Substitutions in a minibinder against a Pseudomonas SiaC family protein

The starting design was a helical minibinder of 63 residues, which set its second and third helices against a largely helical face of the SiaC family regulatory phosphoprotein domain-containing protein from Pseudomonas. All structures and changes in binding described here were computed by a model, and none was measured experimentally.

Target sequence: MDNFYIEATATSPEVDFRFDQHLLSMKGESYPENAAAFYAPIVQQLRAFLDAKEGATITANIALAYFNSSSTKMLFSIFDALDQSAEAGNRIEVNWYYEEEDETIFEFGEELKADFTSIIFNDHPVTT

Starting design: MPFDLTAEEARARIREILDAGDLSEEALRLIRRLALYYGEDDDAFWDEGWDILREMRRRRAAQ

Folding the sequences together gives this model.
């Protein structure tokens, strides 16, 4: 399947799914006007890729400086897909980047870690 | 169908779990699945379920 790319906007993150390298990336800020519409193709592409893999190692780099409530629901859907893939026998490594002083981003990462226990979840505090 | 409940019944089920003080992994998993399923096209349902999940995780971490 072809690699999947969405250019960042002021309200939506860059999405860079390099399926040929098993390298997934999301970066920027997420408060799209319609979160369901923005994320639907992303979740669809992600699930199609993951469903075709068995015994693979996949790395996801997530660097979201801000996300609104409707985006959190869609992030849970993304992580649910990753977690199901890990349960099915893939090695899913997630790198969660957050500003060290941003308690909200850190705490959301802790909630993801608590809910999605089959993925390998790595915290990456950063300073700016 | 993953669930045989109306949205109102799902809301009641979540309240029952919270009121019972059930902080088990099974309870957290059920509330998450309900929140995702019934909140897919209902942001208010999602927000309420997510707030409950945050509170339950906080209580579990304090044990």
């Amino acid at each position: 399947m072809d690699n999947f790319y969405i250019e960042a906007t002021a309200t939506s993150p860059e999405v860079d799914f390099r399926f040929d390298q098993h390298l997934l990336s999301m970066k920027g800020e997420s408060y799209p006007e319609n979160a369901a519409a923005f994320y639907a193709p992303i979740v669809q592409q992600l699930r199609a890729f993951l469903d075709a893999k068995e015994g693979a190692t996949i790395t996801a780099n997530i660097a979201l400086a801000y996300f609104n409530s409707s985006s959190t629901k869609m992030l849970f859907s993304i992580f649910d897909a990753l977690d199901q893939s890990a349960e099915a026998g893939n090695r899913i490594e997630v790198n969660w980047y957050y500003e060290e002083e941003d308690e909200t981003i850190f705490e959301f990462g802790e909630e993801l870690k608590a809910d999605f226990t089959s993925i390998i979840f790595n915290d990456h505090p950063v300073t700016t | 169908m993953p669930f045989d409940l109306t949205a109102e019944e799902a809301r009641a089920r979540i309240r029952e779990i919270l009121d019972a003080g059930d902080l088990s992994e099974e309870a957290l998993r059920l509330i998450r699945r309900l929140a995702l399923y019934y909140g897919e096209d209902d942001d208010a349902f999602w927000d309420e379920g997510w707030d409950i999940l945050r509170e339950m995780r906080r209580r579990r971490a304090a044990q």

From helix 2, binder Arg32 lay against target Phe76, Asp115 and Phe116 and paired with Asp80, while the backbone of binder Gly39 and Glu40 hydrogen-bonded to target Lys73. From helix 3, binder Asp43 formed a salt bridge with the same lysine, and binder Trp46 and Trp50 both met target Phe76. Farther along, binder Arg54 and Arg57 paired with target Glu111. Each trial was made from the best design so far, the incumbent, and compared with it.

Trial 1 made D41E in a binder loop, where Asp41 had no lasting contact with the target. The variant ranked about level, so the incumbent stayed. Glu41 found no steady partner either, which probably explains why lengthening the acid mattered little.

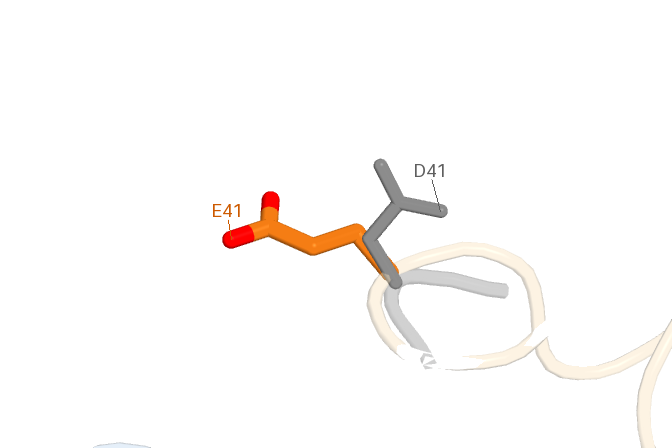
D41E, with the old side chain gray and the new one orange; target residues, blue in close-ups, are too distant to appear here. Dashes in these pictures mark polar contacts in a single prediction; the description keeps to bonds found in a majority of the models.

Trial 2 made G39E in helix 2, replacing the glycine whose backbone bonded to target Lys73. By the model, this design was less likely to bind. It could not be placed reliably, so its contacts were unknown. Glycine fits tight spaces and adopts backbone angles that other residues resist, and either property may have been needed.

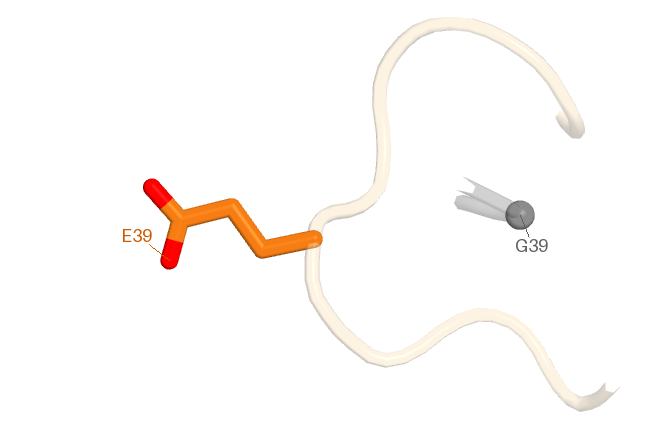
G39E laid onto the earlier design's pose, with no target residue near enough to draw.

Trial 3 combined G39A, at the same glycine, with R54K, at a helix 3 arginine that leaned on and paired with target Glu111. The pair ranked lower, and its position on the target was uncertain. Both substitutions were chemically modest, but either could have caused the drop.

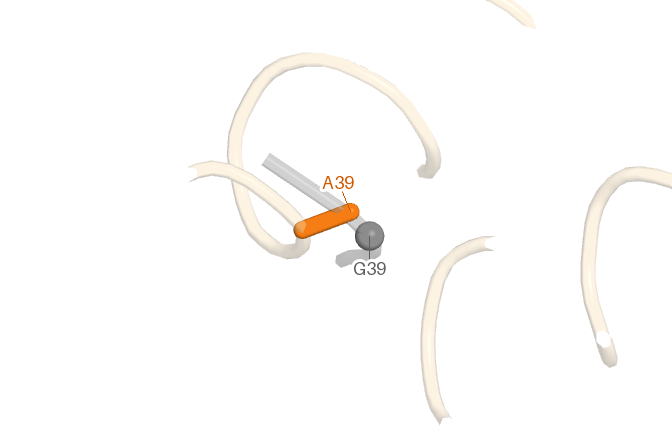
G39A, with no target residue close enough to show.

Trial 4 joined G39Q to D42F, changing the glycine along with a loop aspartate that only grazed target Lys73. The model judged binding less likely and gave no dependable arrangement. Losing the glycine may have been enough, though the new aromatic ring could also have contributed.

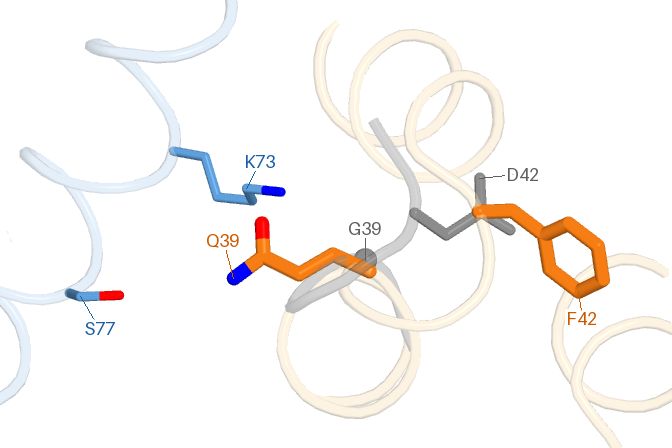
G39Q and D42F laid onto the earlier design's pose, beside target Lys73 and Ser77.

Trial 5 made L36G and R57K. Binder Leu36 lightly touched target Lys73, Phe76 and Ser77, and binder Arg57 formed salt bridges with target Glu111 and Asp115. The variant ranked below the incumbent, with no clear placement. Glycine could have loosened helix 2, and lysine may have bridged two acids less well than arginine, but the effects could not be separated.

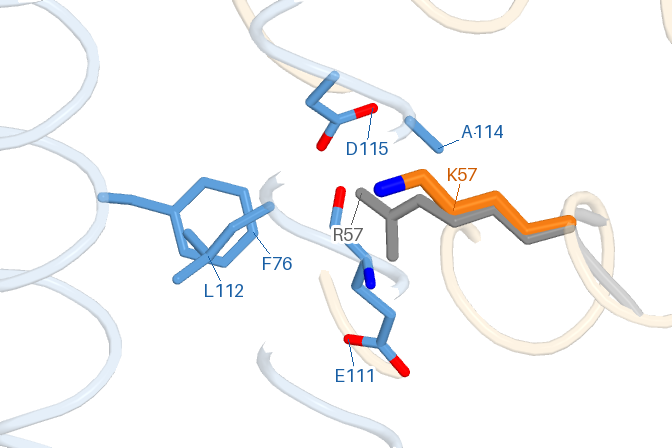
R57K laid onto the earlier design's pose, with target Phe76, Glu111, Leu112, Ala114 and Asp115.

Trial 6 made W50Y in helix 3, where the tryptophan rested against target Phe76, Phe108 and Glu111. This design ranked higher and became the incumbent. Tyr50 lay against target Thr72 and Phe76 and hydrogen-bonded to Glu111. Tyrosine probably suited this boundary between nonpolar and charged surface, offering a ring to the phenylalanine and a hydroxyl to the acid.

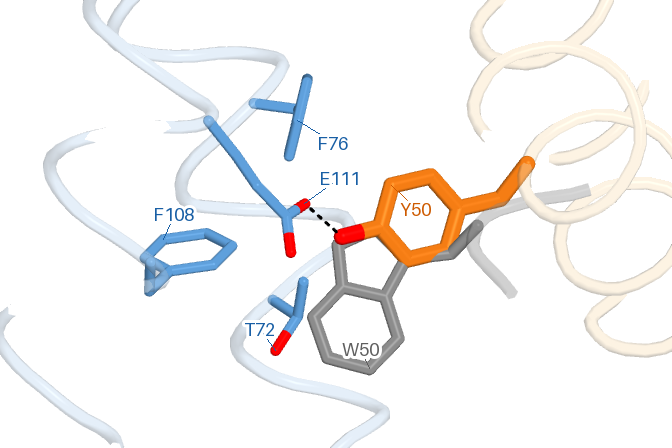
W50Y among target Thr72, Phe76, Phe108 and Glu111.

Trial 7 added G39M to the Tyr50 design, in which the glycine backbone still bonded to target Lys73. The variant was far less likely to bind, by the model, and had no trustworthy pose. With a nonpolar residue losing as glutamate had, charge alone seemed an unlikely explanation.

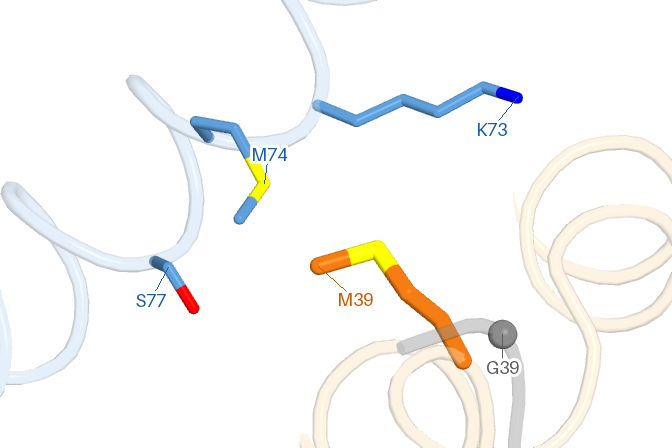
G39M near target Lys73, Met74 and Ser77.

Trial 8 made R29L and R32L in helix 2. Binder Arg29 paired with target Glu87, while binder Arg32 lay on target Phe76 and Phe116, paired with Asp80 and hydrogen-bonded to the backbone of Asp115. The design ranked far lower, and the model could not settle its position. Removing two positive charges opposite an acidic surface may have been costly, or leucine may have fitted poorly at either site.

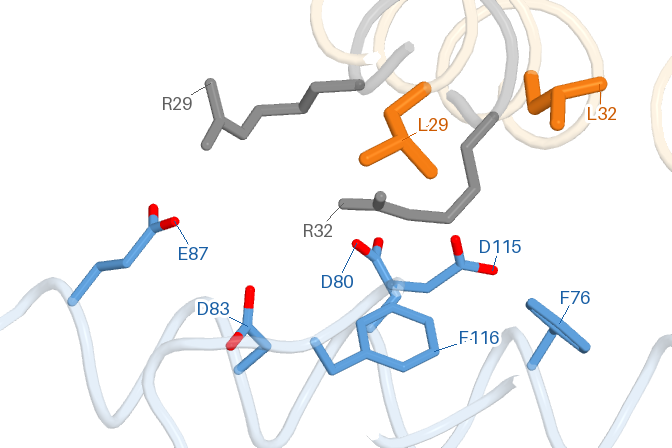
R29L and R32L laid onto the earlier design's pose, with target Phe76, Asp80, Asp83, Glu87, Asp115 and Phe116.

Trial 9 made L53R at a helix 3 leucine that just reached target Asp115. The ranking hardly moved, and the substitution was not kept. Arg53 formed a salt bridge with that aspartate, but binder Tyr50 lost its contact with target Thr72, so gain and loss may have cancelled.

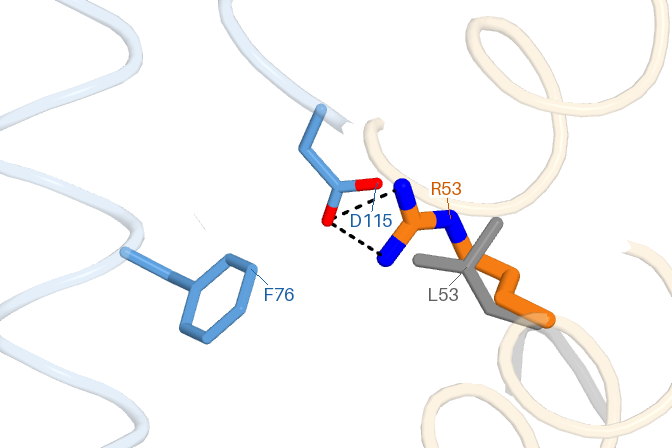
L53R with target Phe76 and Asp115.

Trial 10 paired L36Y with R57W. In the incumbent, binder Leu36 nestled against target Phe76, Ser77 and Asp80, and binder Arg57 bonded to the backbone of target Ala114 and paired with Asp115. Predicted binding became far less likely, and no reliable pose emerged. The bulky rings may have crowded the interface, and tryptophan could not replace a salt bridge, but neither substitution was tested alone.

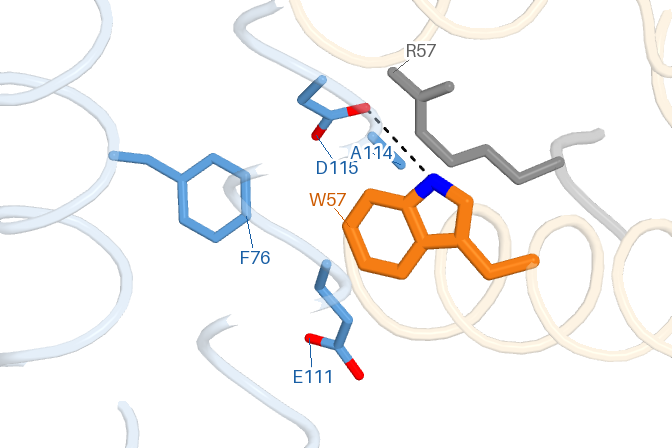
R57W with target Phe76, Glu111, Ala114 and Asp115.

Trial 11 made G39Q by itself, at the backbone contact with target Lys73. It ranked far below the incumbent and could not be positioned with confidence. Glutamate, methionine and glutamine had now each lost as single substitutions, suggesting that this site depended on glycine's small size or backbone freedom.

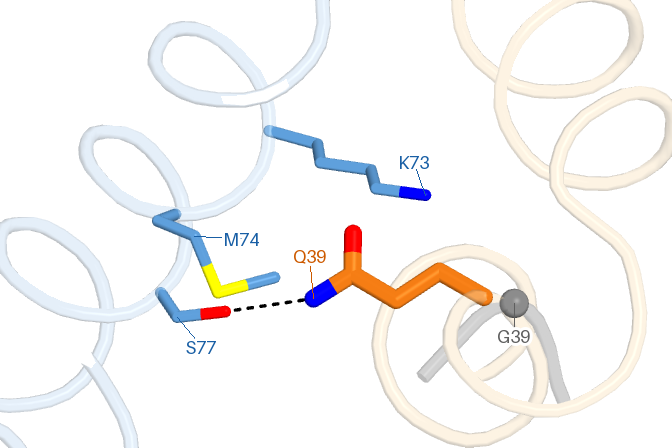
G39Q near target Lys73, Met74 and Ser77.

Trial 12 made L53I, where the leucine brushed target Asp115. The model found the variant about as likely to bind, and the incumbent stood. Ile53 made the same faint contact, so the branching of this side chain apparently mattered little.

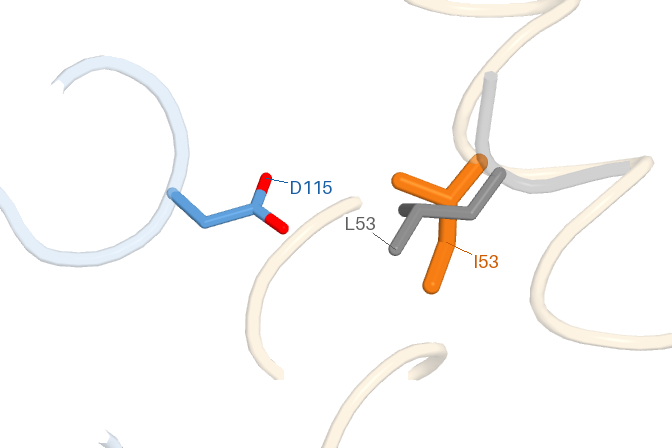
L53I beside target Asp115.

Trial 13 made D43N at the helix 3 aspartate that formed a salt bridge with target Lys73. The rank was essentially unchanged, and Asp43 was retained. Asn43 hydrogen-bonded to the same lysine, suggesting that a neutral polar partner could serve about as well as a charged one.

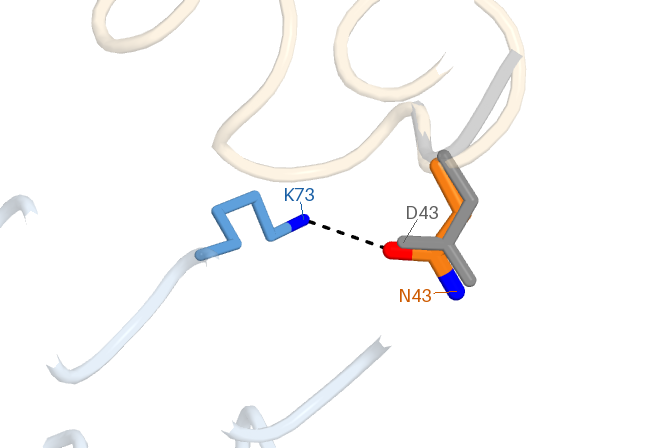
D43N beside target Lys73.

Trial 14 made E40Y in helix 2, where the glutamate bonded to target Lys73 through its backbone. The variant ranked alongside the incumbent and was not adopted. Tyr40 kept that bond, lay against target Ala36 and Met74, and hydrogen-bonded to that alanine's backbone. The contacts did not explain why these additions brought no gain.

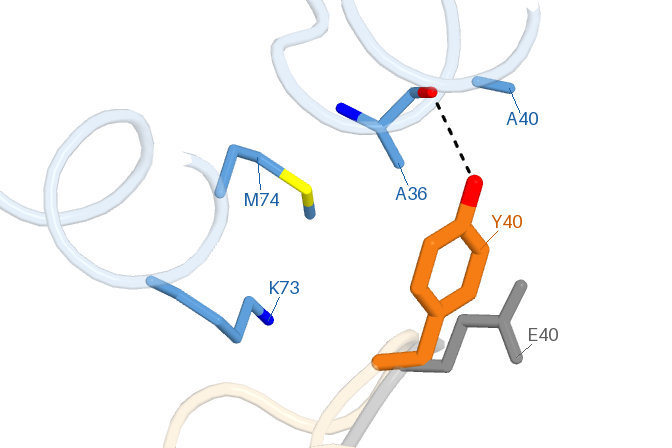
Binder E40Y with the target's Ala36, Ala40, Lys73 and Met74.

Trial 15 made E40D at the same backbone contact with target Lys73. This design was less likely to bind, by the model. Asp40 lost the hydrogen bond and only skimmed the lysine. Since tyrosine had been tolerated, the site probably depended on backbone position more than charge, and aspartate, a poor helix former, may have shifted it.

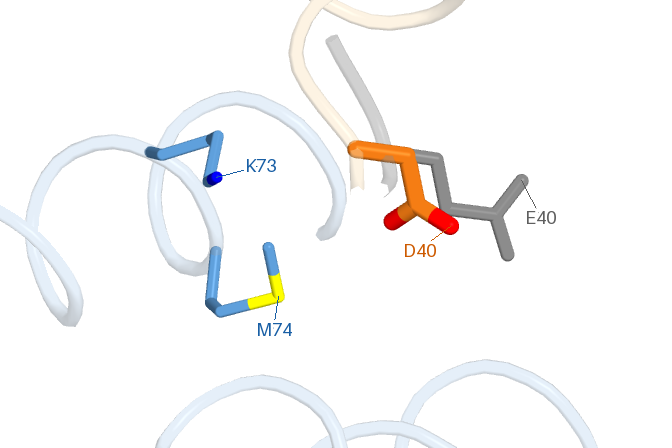
E40D with target Lys73 and Met74.

Trial 16 made R29Y, replacing the arginine that paired with target Glu87. It ranked about the same, leaving the incumbent in place. Tyr29 had only marginal contact with the glutamate, so that salt bridge appeared dispensable on its own.

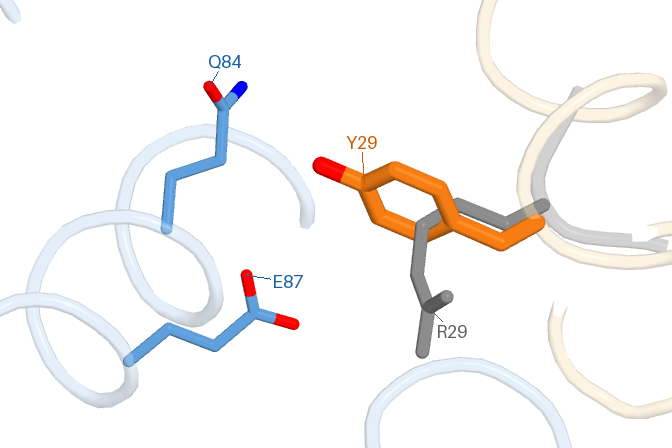
R29Y with target Gln84 and Glu87.

Trial 17 made R32V at the arginine that touched target Phe76 and Phe116 and bonded to Asp80 and the Asp115 backbone. The model rated the variant more likely to bind, and it became the incumbent. Val32 sat against target Asp115 and Phe116. Elsewhere, binder Arg29 gained a salt bridge with target Asp83, and binder Arg57 gained contact with target Glu111. A compact side chain may have let the neighbors settle into better positions. Nonpolar character was no guarantee, since leucine here had ranked far lower when combined with R29L.

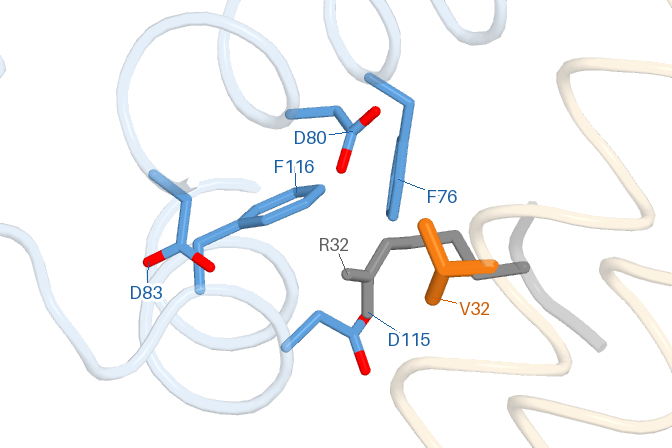
R32V among target Phe76, Asp80, Asp83, Asp115 and Phe116.

Trial 18 made E25D and R29K in helix 2. Binder Glu25 rested on target Thr117, and binder Arg29 paired with target Asp83 and Glu87. The design ranked higher, and both substitutions were carried forward. Asp25 scarcely reached the threonine, while Lys29 kept both salt bridges. Binder Arg54 gained a salt bridge with target Glu111, and binder Arg57 came against target Ala114. These distant changes suggested a small adjustment in how the binder sat, which could not be credited to either substitution alone.

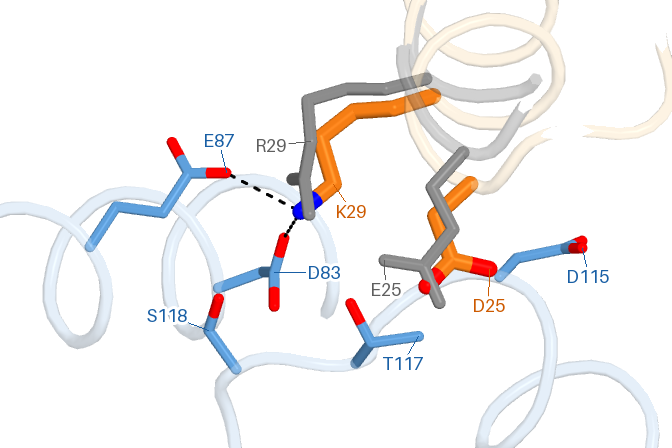
E25D and R29K with target Asp83, Glu87, Asp115, Thr117 and Ser118.

Trial 19 combined L28R and L53T. Both binder leucines grazed target Asp115, and Leu28 also brushed target Ala114. The ranking showed no real change, so neither substitution was kept. Arg28 paired with the aspartate and bonded to the alanine's backbone, but Thr53 had no stable contact, and binder Arg57 no longer lay against target Ala114. The new interactions may simply have replaced old ones.

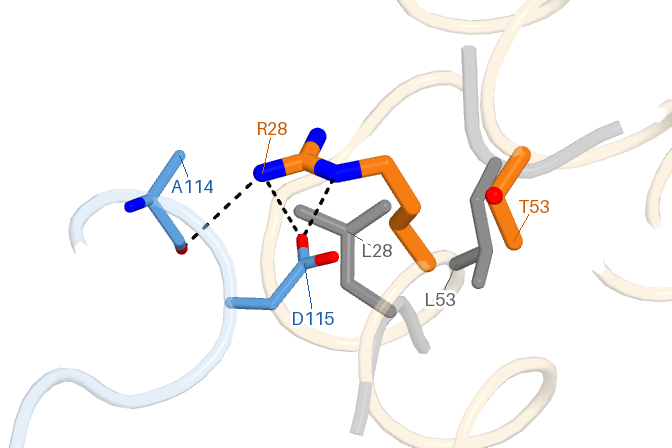
L28R and L53T with target Ala114 and Asp115.

The best design overall carried E25D, R29K, R32V and W50Y. It ranked far higher than the start, and its interface was predicted with confidence.

Final design: MPFDLTAEEARARIREILDAGDLSDEALKLIVRLALYYGEDDDAFWDEGYDILREMRRRRAAQ

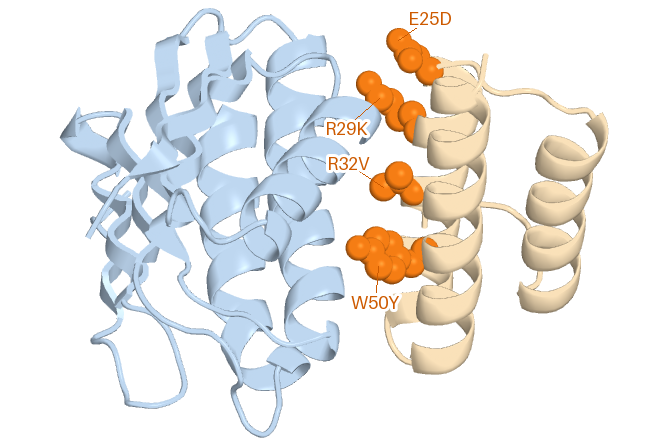
The final complex, with the target pale blue, the binder pale orange and the side chains that differ from the start as orange spheres.

For this target, the predictions favored a nonpolar center with charged partners around it. Binder Leu36, Trp46 and Tyr50 covered target Phe76, with tyrosine preferred to tryptophan at position 50 and a compact valine preferred to arginine at position 32, beside target Phe116. Positive side chains met two acidic patches: binder Lys29 and Arg33 at target Asp80, Asp83 and Glu87, and binder Arg54 and Arg57 at target Glu111 and Asp115. Binder Arg33 and Trp46 were never varied, so their roles rested on modelled contacts alone.

Around target Lys73, the predictions favored glycine at binder position 39, a residue at 40 that preserved the backbone hydrogen bond, such as glutamate or tyrosine, and aspartate or asparagine at 43. They argued against replacing Gly39, against aspartate at 40, against leucines at both 29 and 32, and against the joint replacements tried for Leu36 and Arg57. Extra contacts from binder positions 28, 40 and 53 brought no predicted advantage.